# Nanobody Mutants Against PqqD

The target is coenzyme PQQ synthesis protein D (PqqD).

Target sequence: MENMSKSSRVVVAEDVVSCDLAGEAAILDLKEGIYYGLNPVGARIWNLLQEPTTVDEILKVLLEEYDVELEECRRDVCDLIKELSDNGLILVS

Starting nanobody, numbered sequentially along the chain: QLQLVESGGGLVQAGGSMRLSCAASRNVPVLSFGWHRQAPGKQRELVAKISKLVTQYADSVKGRFTISRDNTKNTVYLQMNSLKVEDTAVYYCAAVLLETAEEYWGQGTQVTVSS

Every structure here is computed, and every binding outcome is a prediction from the modeled interface, not a measurement.

## 1. F33W

What happens when the nanobody's Phe33, in CDR1, becomes a larger tryptophan?

F33W ranks higher than the starting design and becomes the parent sequence, the one on which the next mutation is made. Neither ring keeps a lasting contact with PqqD, so the contacts do not explain the gain. An indirect effect on the neighboring loops is possible.

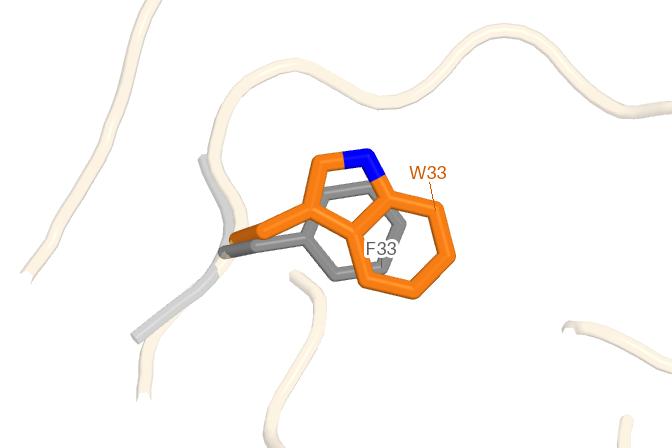
F33W, with the old side chain in gray and the new one in orange; target residues, blue in close-ups, are too distant to appear here. Only one of the repeated predictions is pictured each time, with dashes for its possible hydrogen bonds; the text goes by what most predictions agree on, which may be fewer bonds.

## 2. A101G

How does the nanobody fare without the methyl group of Ala101 in CDR3?

A101G is predicted to boost binding and is carried forward. Position 101 has no consistent contact with the target before or after, but the nanobody's Leu31 now rests against target Asp79. Glycine allows backbone shapes that alanine disfavors, which may let the loops settle differently.

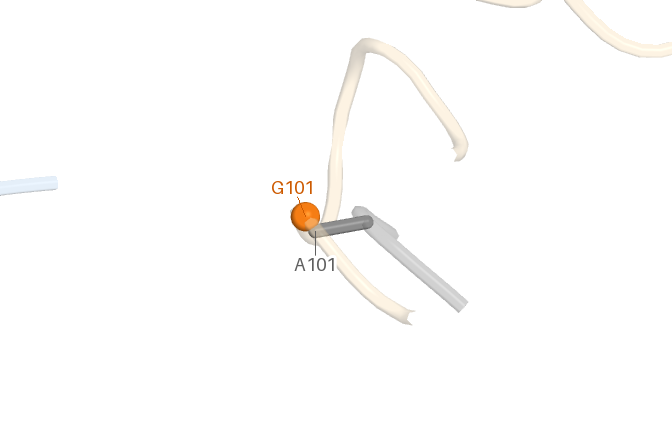
A101G, with no target residue near enough to be drawn.

## 3. T55S

Can serine stand in for Thr55 in the nanobody's CDR2?

T55S scores far below the parent sequence. The backbone hydrogen bond to target Gly37 survives, but other contacts shift. Nanobody Leu31 leaves target Asp79, nanobody Leu53 no longer lies against target Asn39, and nanobody Gln56 trades its hydrogen bond to target Glu83 for contact with Ile34. Threonine's branched side chain favors an extended backbone, so it may steady CDR2 alongside the target's strand.

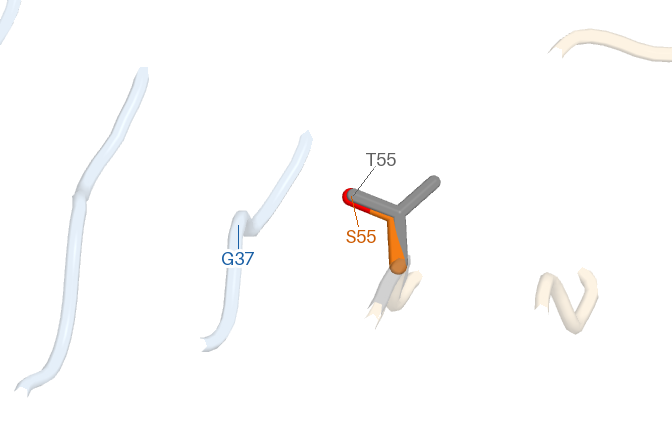
T55S beside target Gly37.

## 4. Q56D

What follows from replacing Gln56 in CDR2 with a shorter, negatively charged aspartate?

Q56D is predicted to bind far more weakly. In the parent sequence, the glutamine lies against target Tyr36 and hydrogen-bonds to target Glu83. The mutant cannot be placed reliably on PqqD, so its contacts are unknown. Aspartate cannot donate that hydrogen bond, and its charge may be unwelcome near Glu83.

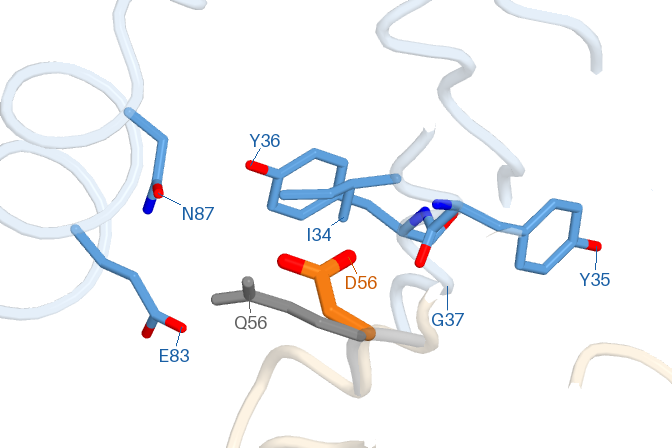
Q56D laid onto the parent sequence's pose, near target Ile34, Tyr36, Glu83 and Asn87.

## 5. V54M

How does a longer, flexible methionine compare with the nanobody's Val54?

V54M scores above the parent sequence and is kept. Valine touches target Leu38 and Glu83, while methionine also reaches Tyr36 and Leu80, spanning the target's strand and helix. Fuller coverage of this largely hydrophobic patch probably outweighs the accompanying loss of the hydrogen bond between nanobody Gln56 and target Glu83.

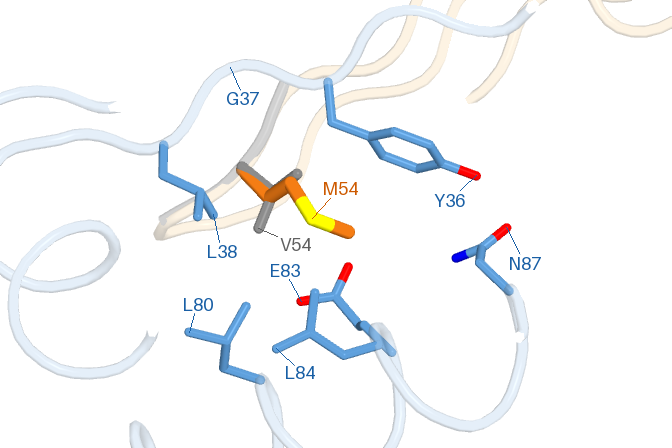
V54M among target Tyr36, Leu38, Leu80 and Glu83.

## 6. L53D

What does aspartate do in place of Leu53 in CDR2?

L53D ranks far lower than the parent sequence. Leucine nestles among target Asn39, Val41, Gly42, Asp76 and Leu80. Aspartate retains the backbone hydrogen bond to Asn39 and adds another hydrogen bond to that residue, but loses touch with the rest. The new bond apparently cannot repay the lost nonpolar contact, and target Asp76 may also repel the added charge.

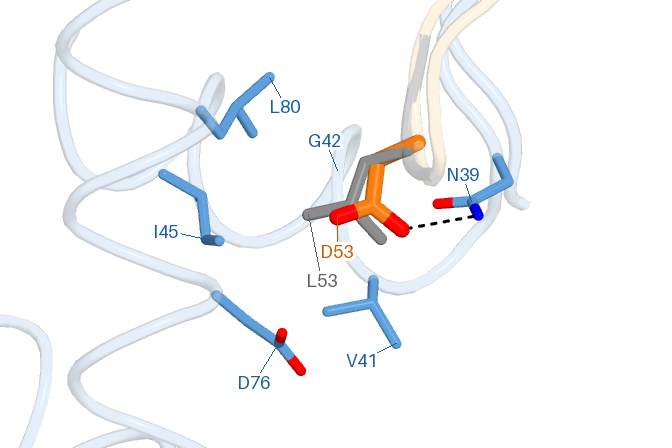
L53D with target Asn39, Val41, Gly42, Asp76 and Leu80.

## 7. Q56Y

Nanobody Gln56 lies against target Tyr36, so what happens if it becomes a tyrosine too?

Q56Y is predicted to diminish binding sharply. The ring keeps the Tyr36 contact and adds target Ile34. Elsewhere, nanobody Asp59 loses its backbone hydrogen bond to target Gly33, and nanobody Leu31 and Leu53 lose their close fit with target Asp79 and Asn39, respectively. Making room for the ring seems to disturb the wider interface.

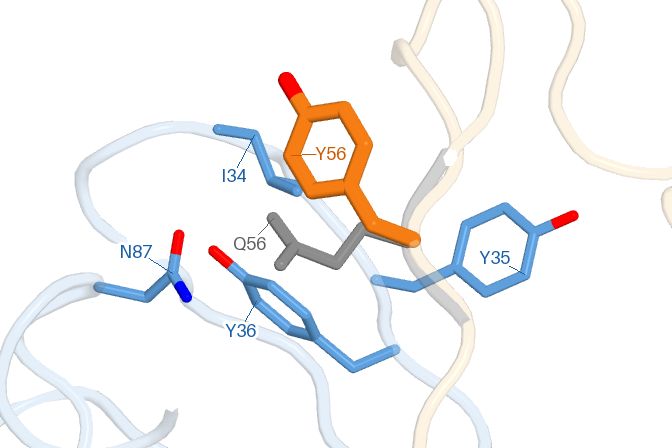
Q56Y near target Ile34, Tyr35, Tyr36 and Asn87.

## 8. K52V

What is the effect of exchanging Lys52 in CDR2 for a small, uncharged valine?

The K52V mutant scores far below the parent sequence. Lysine forms salt bridges with Glu72 and Asp76 on the target's helix. Valine still touches Asp76 and keeps the backbone hydrogen bond to target Asn39, but the salt bridges vanish, and nanobody Leu53 fits less closely against Asn39. A new bridge from nanobody Lys49 to target Glu83 does not compensate, suggesting that the location of the positive charge matters.

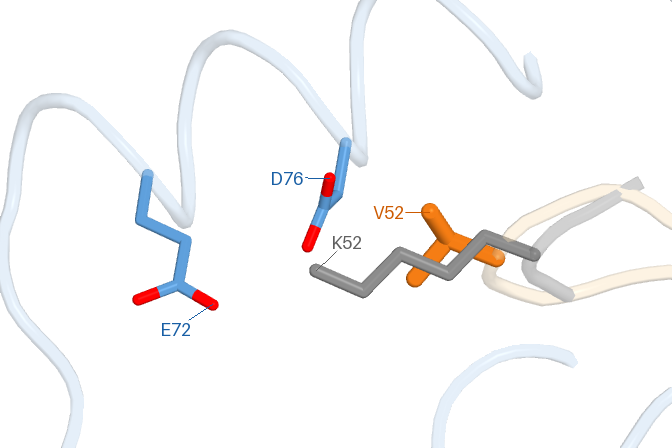
K52V facing target Glu72 and Asp76.

## 9. Q56W

How does tryptophan, the largest side chain, fare in place of the nanobody's Gln56?

Q56W ranks far lower than the parent sequence. It touches target Tyr36, as glutamine does, and gains no new partner. The losses match those of Q56Y, including the backbone hydrogen bond between nanobody Asp59 and target Gly33. The repeated pattern supports the inference that a bulky ring here pushes the strands out of alignment.

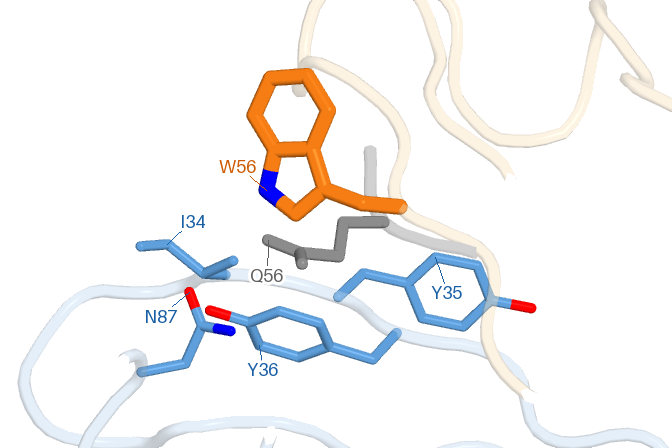
Q56W near target Ile34, Tyr35, Tyr36 and Asn87.

## 10. L53K

With target Asp76 close by, what comes of turning the nanobody's Leu53 into lysine?

L53K is predicted to bind much more weakly. Lysine touches the same target residues as leucine and adds a salt bridge to Asp76. However, nanobody Lys52 loses its backbone hydrogen bond to target Asn39, and nanobody Met54 and Leu31 part from target Leu80 and Asp79, respectively. Fitting a charge into this partly nonpolar site probably costs more than the bridge returns.

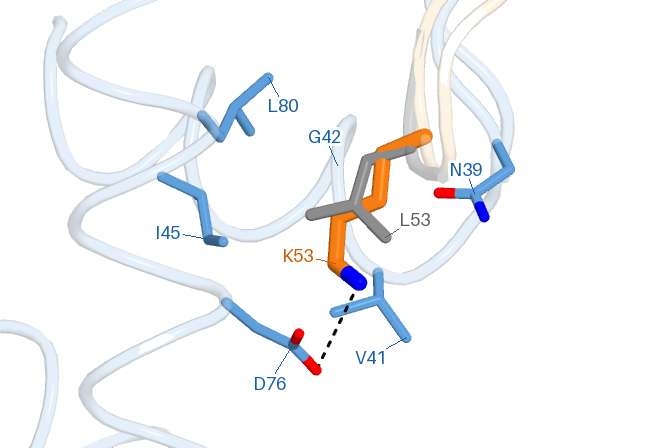
L53K with target Asn39, Val41, Asp76 and Leu80.

## 11. S51T

What does an added methyl group do at Ser51 in CDR2?

S51T scores below the parent sequence. Threonine preserves the hydrogen bond to target Glu83 and also presses against that residue. Nanobody Lys49 gains a salt bridge to Glu83, and nanobody Gln56 reaches target Ile34. These gains do not explain the drop, though the methyl group may crowd a space better suited to serine.

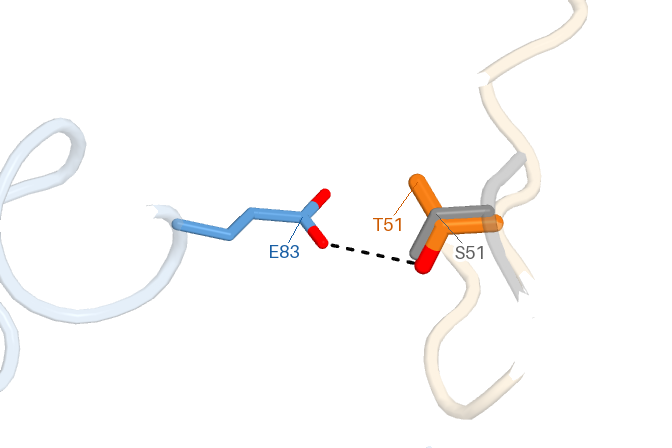
S51T beside target Glu83.

## 12. L53V

Can valine, also hydrophobic but shorter, take the place of the nanobody's Leu53?

A large loss of binding is predicted for L53V. Valine keeps the backbone hydrogen bond to target Asn39 and still touches Asn39 and Leu80, but no longer reaches Val41, Gly42 or Asp76. Hydrophobic character alone appears insufficient, and the side chain's shape probably matters too.

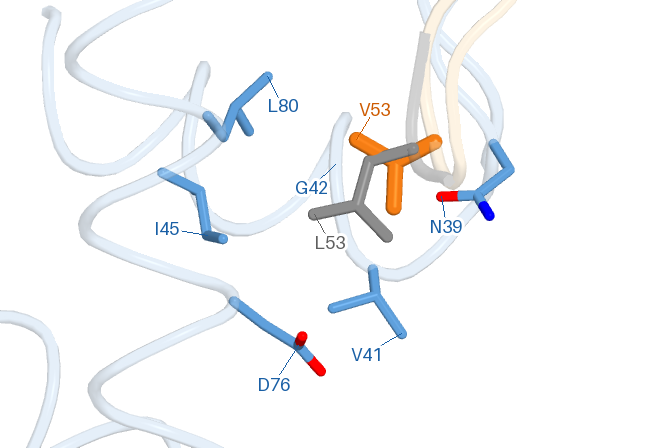
L53V with target Asn39, Val41, Gly42, Asp76 and Leu80.

## 13. K52R

How does arginine, with the same positive charge, compare with the nanobody's Lys52?

K52R ranks lower than the parent sequence. It retains the salt bridges to target Glu72 and Asp76 and the backbone hydrogen bond to target Asn39, so the contacts leave the decline unexplained. The penalty is smaller than for K52V, consistent with charge being the main need and lysine's slimmer tip fitting better.

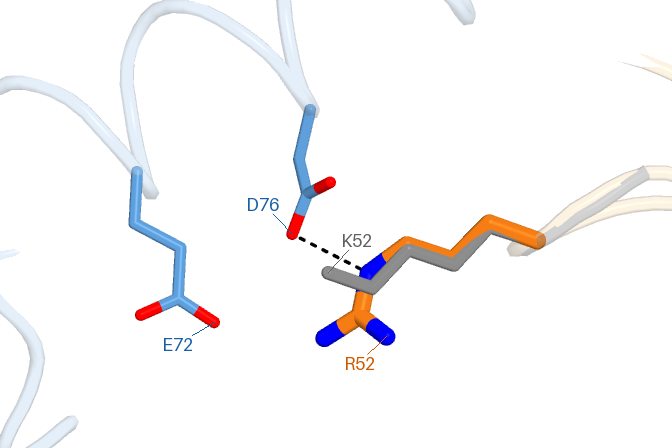
K52R facing target Glu72 and Asp76.

## 14. Q56E

What if the nanobody's Gln56 becomes glutamate, similar in shape but negatively charged?

Q56E is predicted to diminish binding. Both side chains lie against target Tyr36, and no change in contacts accounts for the result. Repulsion from target Glu83 is a plausible cause, and it would also fit the poor showing of aspartate at this position.

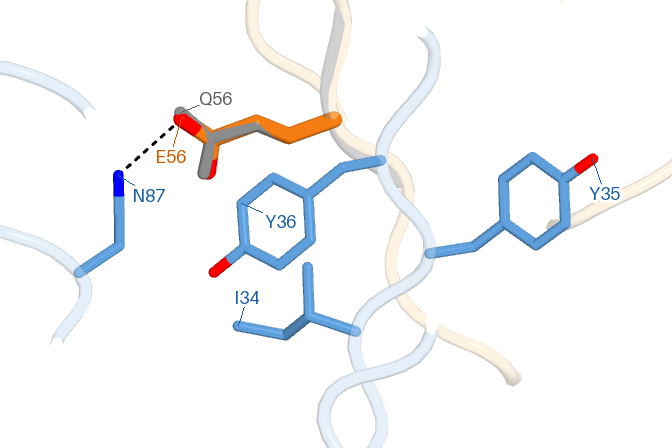
Q56E near target Ile34, Tyr35, Tyr36 and Asn87.

## 15. L53A

What results from trimming the nanobody's Leu53 to alanine?

L53A scores below the parent sequence. The backbone hydrogen bond to target Asn39 remains, but of the surface that leucine covers, alanine touches only target Leu80. It nevertheless suffers less than valine, so lost contact cannot be the whole explanation. Valine branches right next to the backbone, which may be an extra liability here.

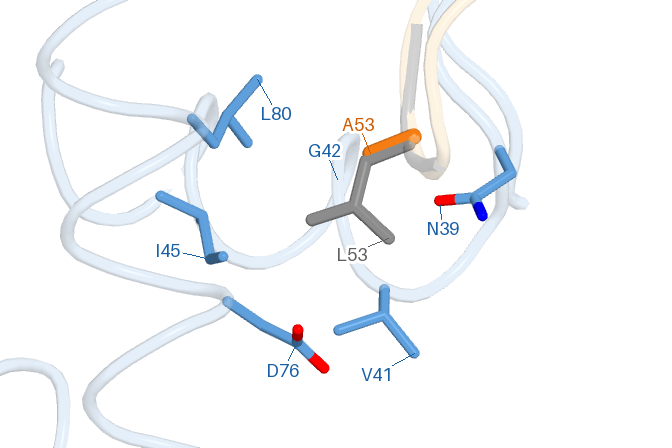
L53A with target Asn39, Val41, Gly42 and Leu80.

## 16. L98R

What happens when Leu98 in CDR3, near target Arg75 and Asp79, becomes arginine?

L98R is predicted to bind more tightly and becomes the new parent sequence. Leucine only grazes those two target residues. Arginine forms salt bridges with target Asp76 and Asp79 and lies along Arg75. That brings two positive charges close together, but attraction to the helix's acidic residues appears to outweigh the repulsion.

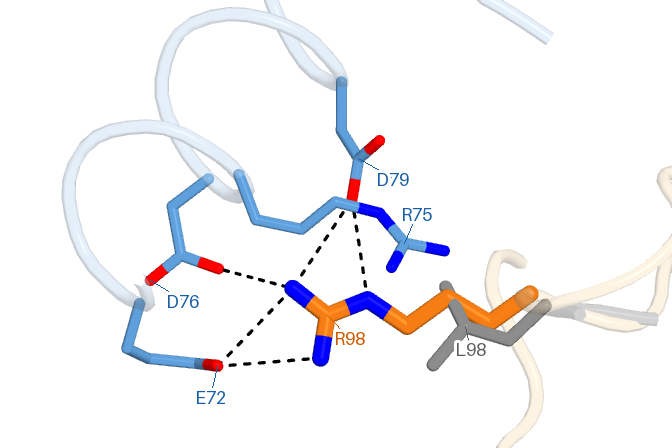
L98R facing target Glu72, Arg75, Asp76 and Asp79.

## 17. M54K

Nanobody Met54 touches target Glu83, so how does lysine fare in its place?

M54K ranks far lower than the parent sequence. Lysine keeps the contacts with target Tyr36, Leu38, Leu80 and Glu83 and adds a salt bridge to Glu83. The likely cost lies in stripping water from a charged group among aromatic and aliphatic side chains, a setting that suits neutral methionine.

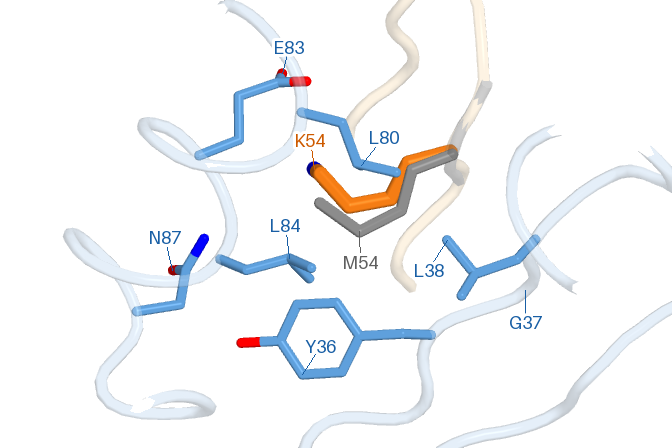
M54K among target Tyr36, Leu38, Leu80 and Glu83.

## 18. L53H

What does histidine's polar ring do in place of the nanobody's Leu53?

Weaker binding is predicted for L53H. Histidine keeps the backbone pairing with target Asn39, adds a hydrogen bond to it, and still touches Val41 and Gly42. It loses target Leu80, however, and nanobody Asp59 sits less snugly against target Gly33. As with aspartate, an extra polar bond seems a poor exchange for hydrophobic contact.

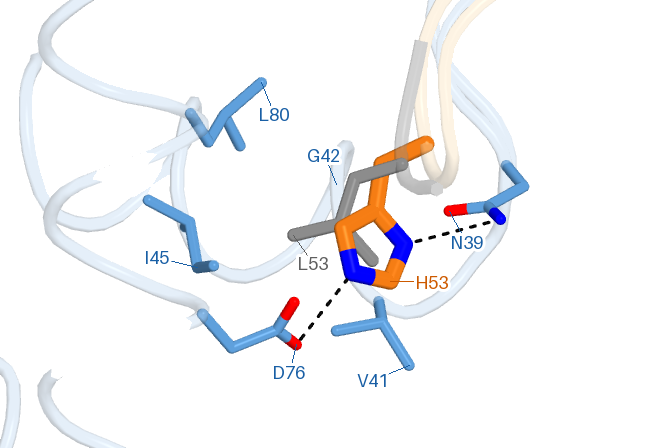
L53H with target Asn39, Val41, Gly42 and Leu80.

## 19. L53T

How does threonine, small and bearing a hydroxyl group, compare with the nanobody's Leu53?

L53T scores far below the parent sequence. Threonine holds the backbone hydrogen bond to target Asn39 and touches Asn39 and Gly42, but gives up Val41 and Leu80. Like valine, it branches at the beta carbon and is penalized more heavily than alanine, which suggests that this shape suits the site poorly.

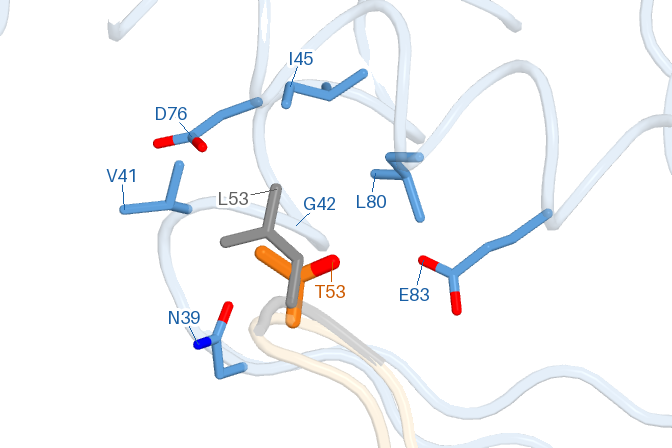
L53T with target Asn39, Val41, Gly42 and Leu80.

## The overall best design and what PqqD wants

The best design is mutant 16, which carries F33W, V54M, L98R and A101G. It ranks far higher than the starting nanobody, and its interface is predicted with confidence.

Its sequence is: QLQLVESGGGLVQAGGSMRLSCAASRNVPVLSWGWHRQAPGKQRELVAKISKLMTQYADSVKGRFTISRDNTKNTVYLQMNSLKVEDTAVYYCAAVLRETGEEYWGQGTQVTVSS

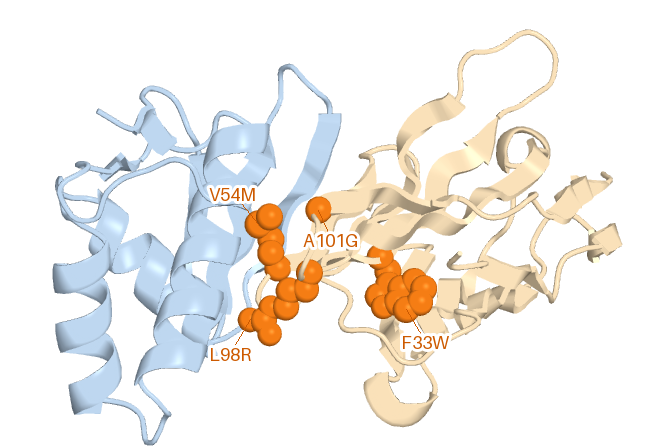
The whole final complex, with PqqD in pale blue, the nanobody in pale orange and the side chains that differ from the start as orange spheres.

The predictions favor a binder that pairs its backbone with PqqD's exposed strand. Nanobody Leu53, Thr55, Tyr57 and Asp59 hydrogen-bond to target Asn39, Gly37, Tyr35 and Gly33, respectively. Along this stretch, threonine is preferred to serine at position 55, and neutral glutamine to acidic or bulky aromatic residues at 56. Just before it, serine is the better partner for target Glu83 at position 51.

At the center, the models favor hydrophobic side chains of the right shape. Nanobody Leu53 outranks every replacement tried, and Met54 covers the patch formed by target Tyr36, Leu38 and Leu80. Facing the acidic helix, they favor positive charge, with nanobody Lys52 meeting target Glu72 and Asp76, and nanobody Arg98 meeting Asp76 and Asp79. The nanobody's Trp33 and Gly101 seem to help indirectly.

The predictions argue against beta-branched residues at position 53, against removing the charge at 52, and against placing a charge at 53 or 54, even one that forms a salt bridge.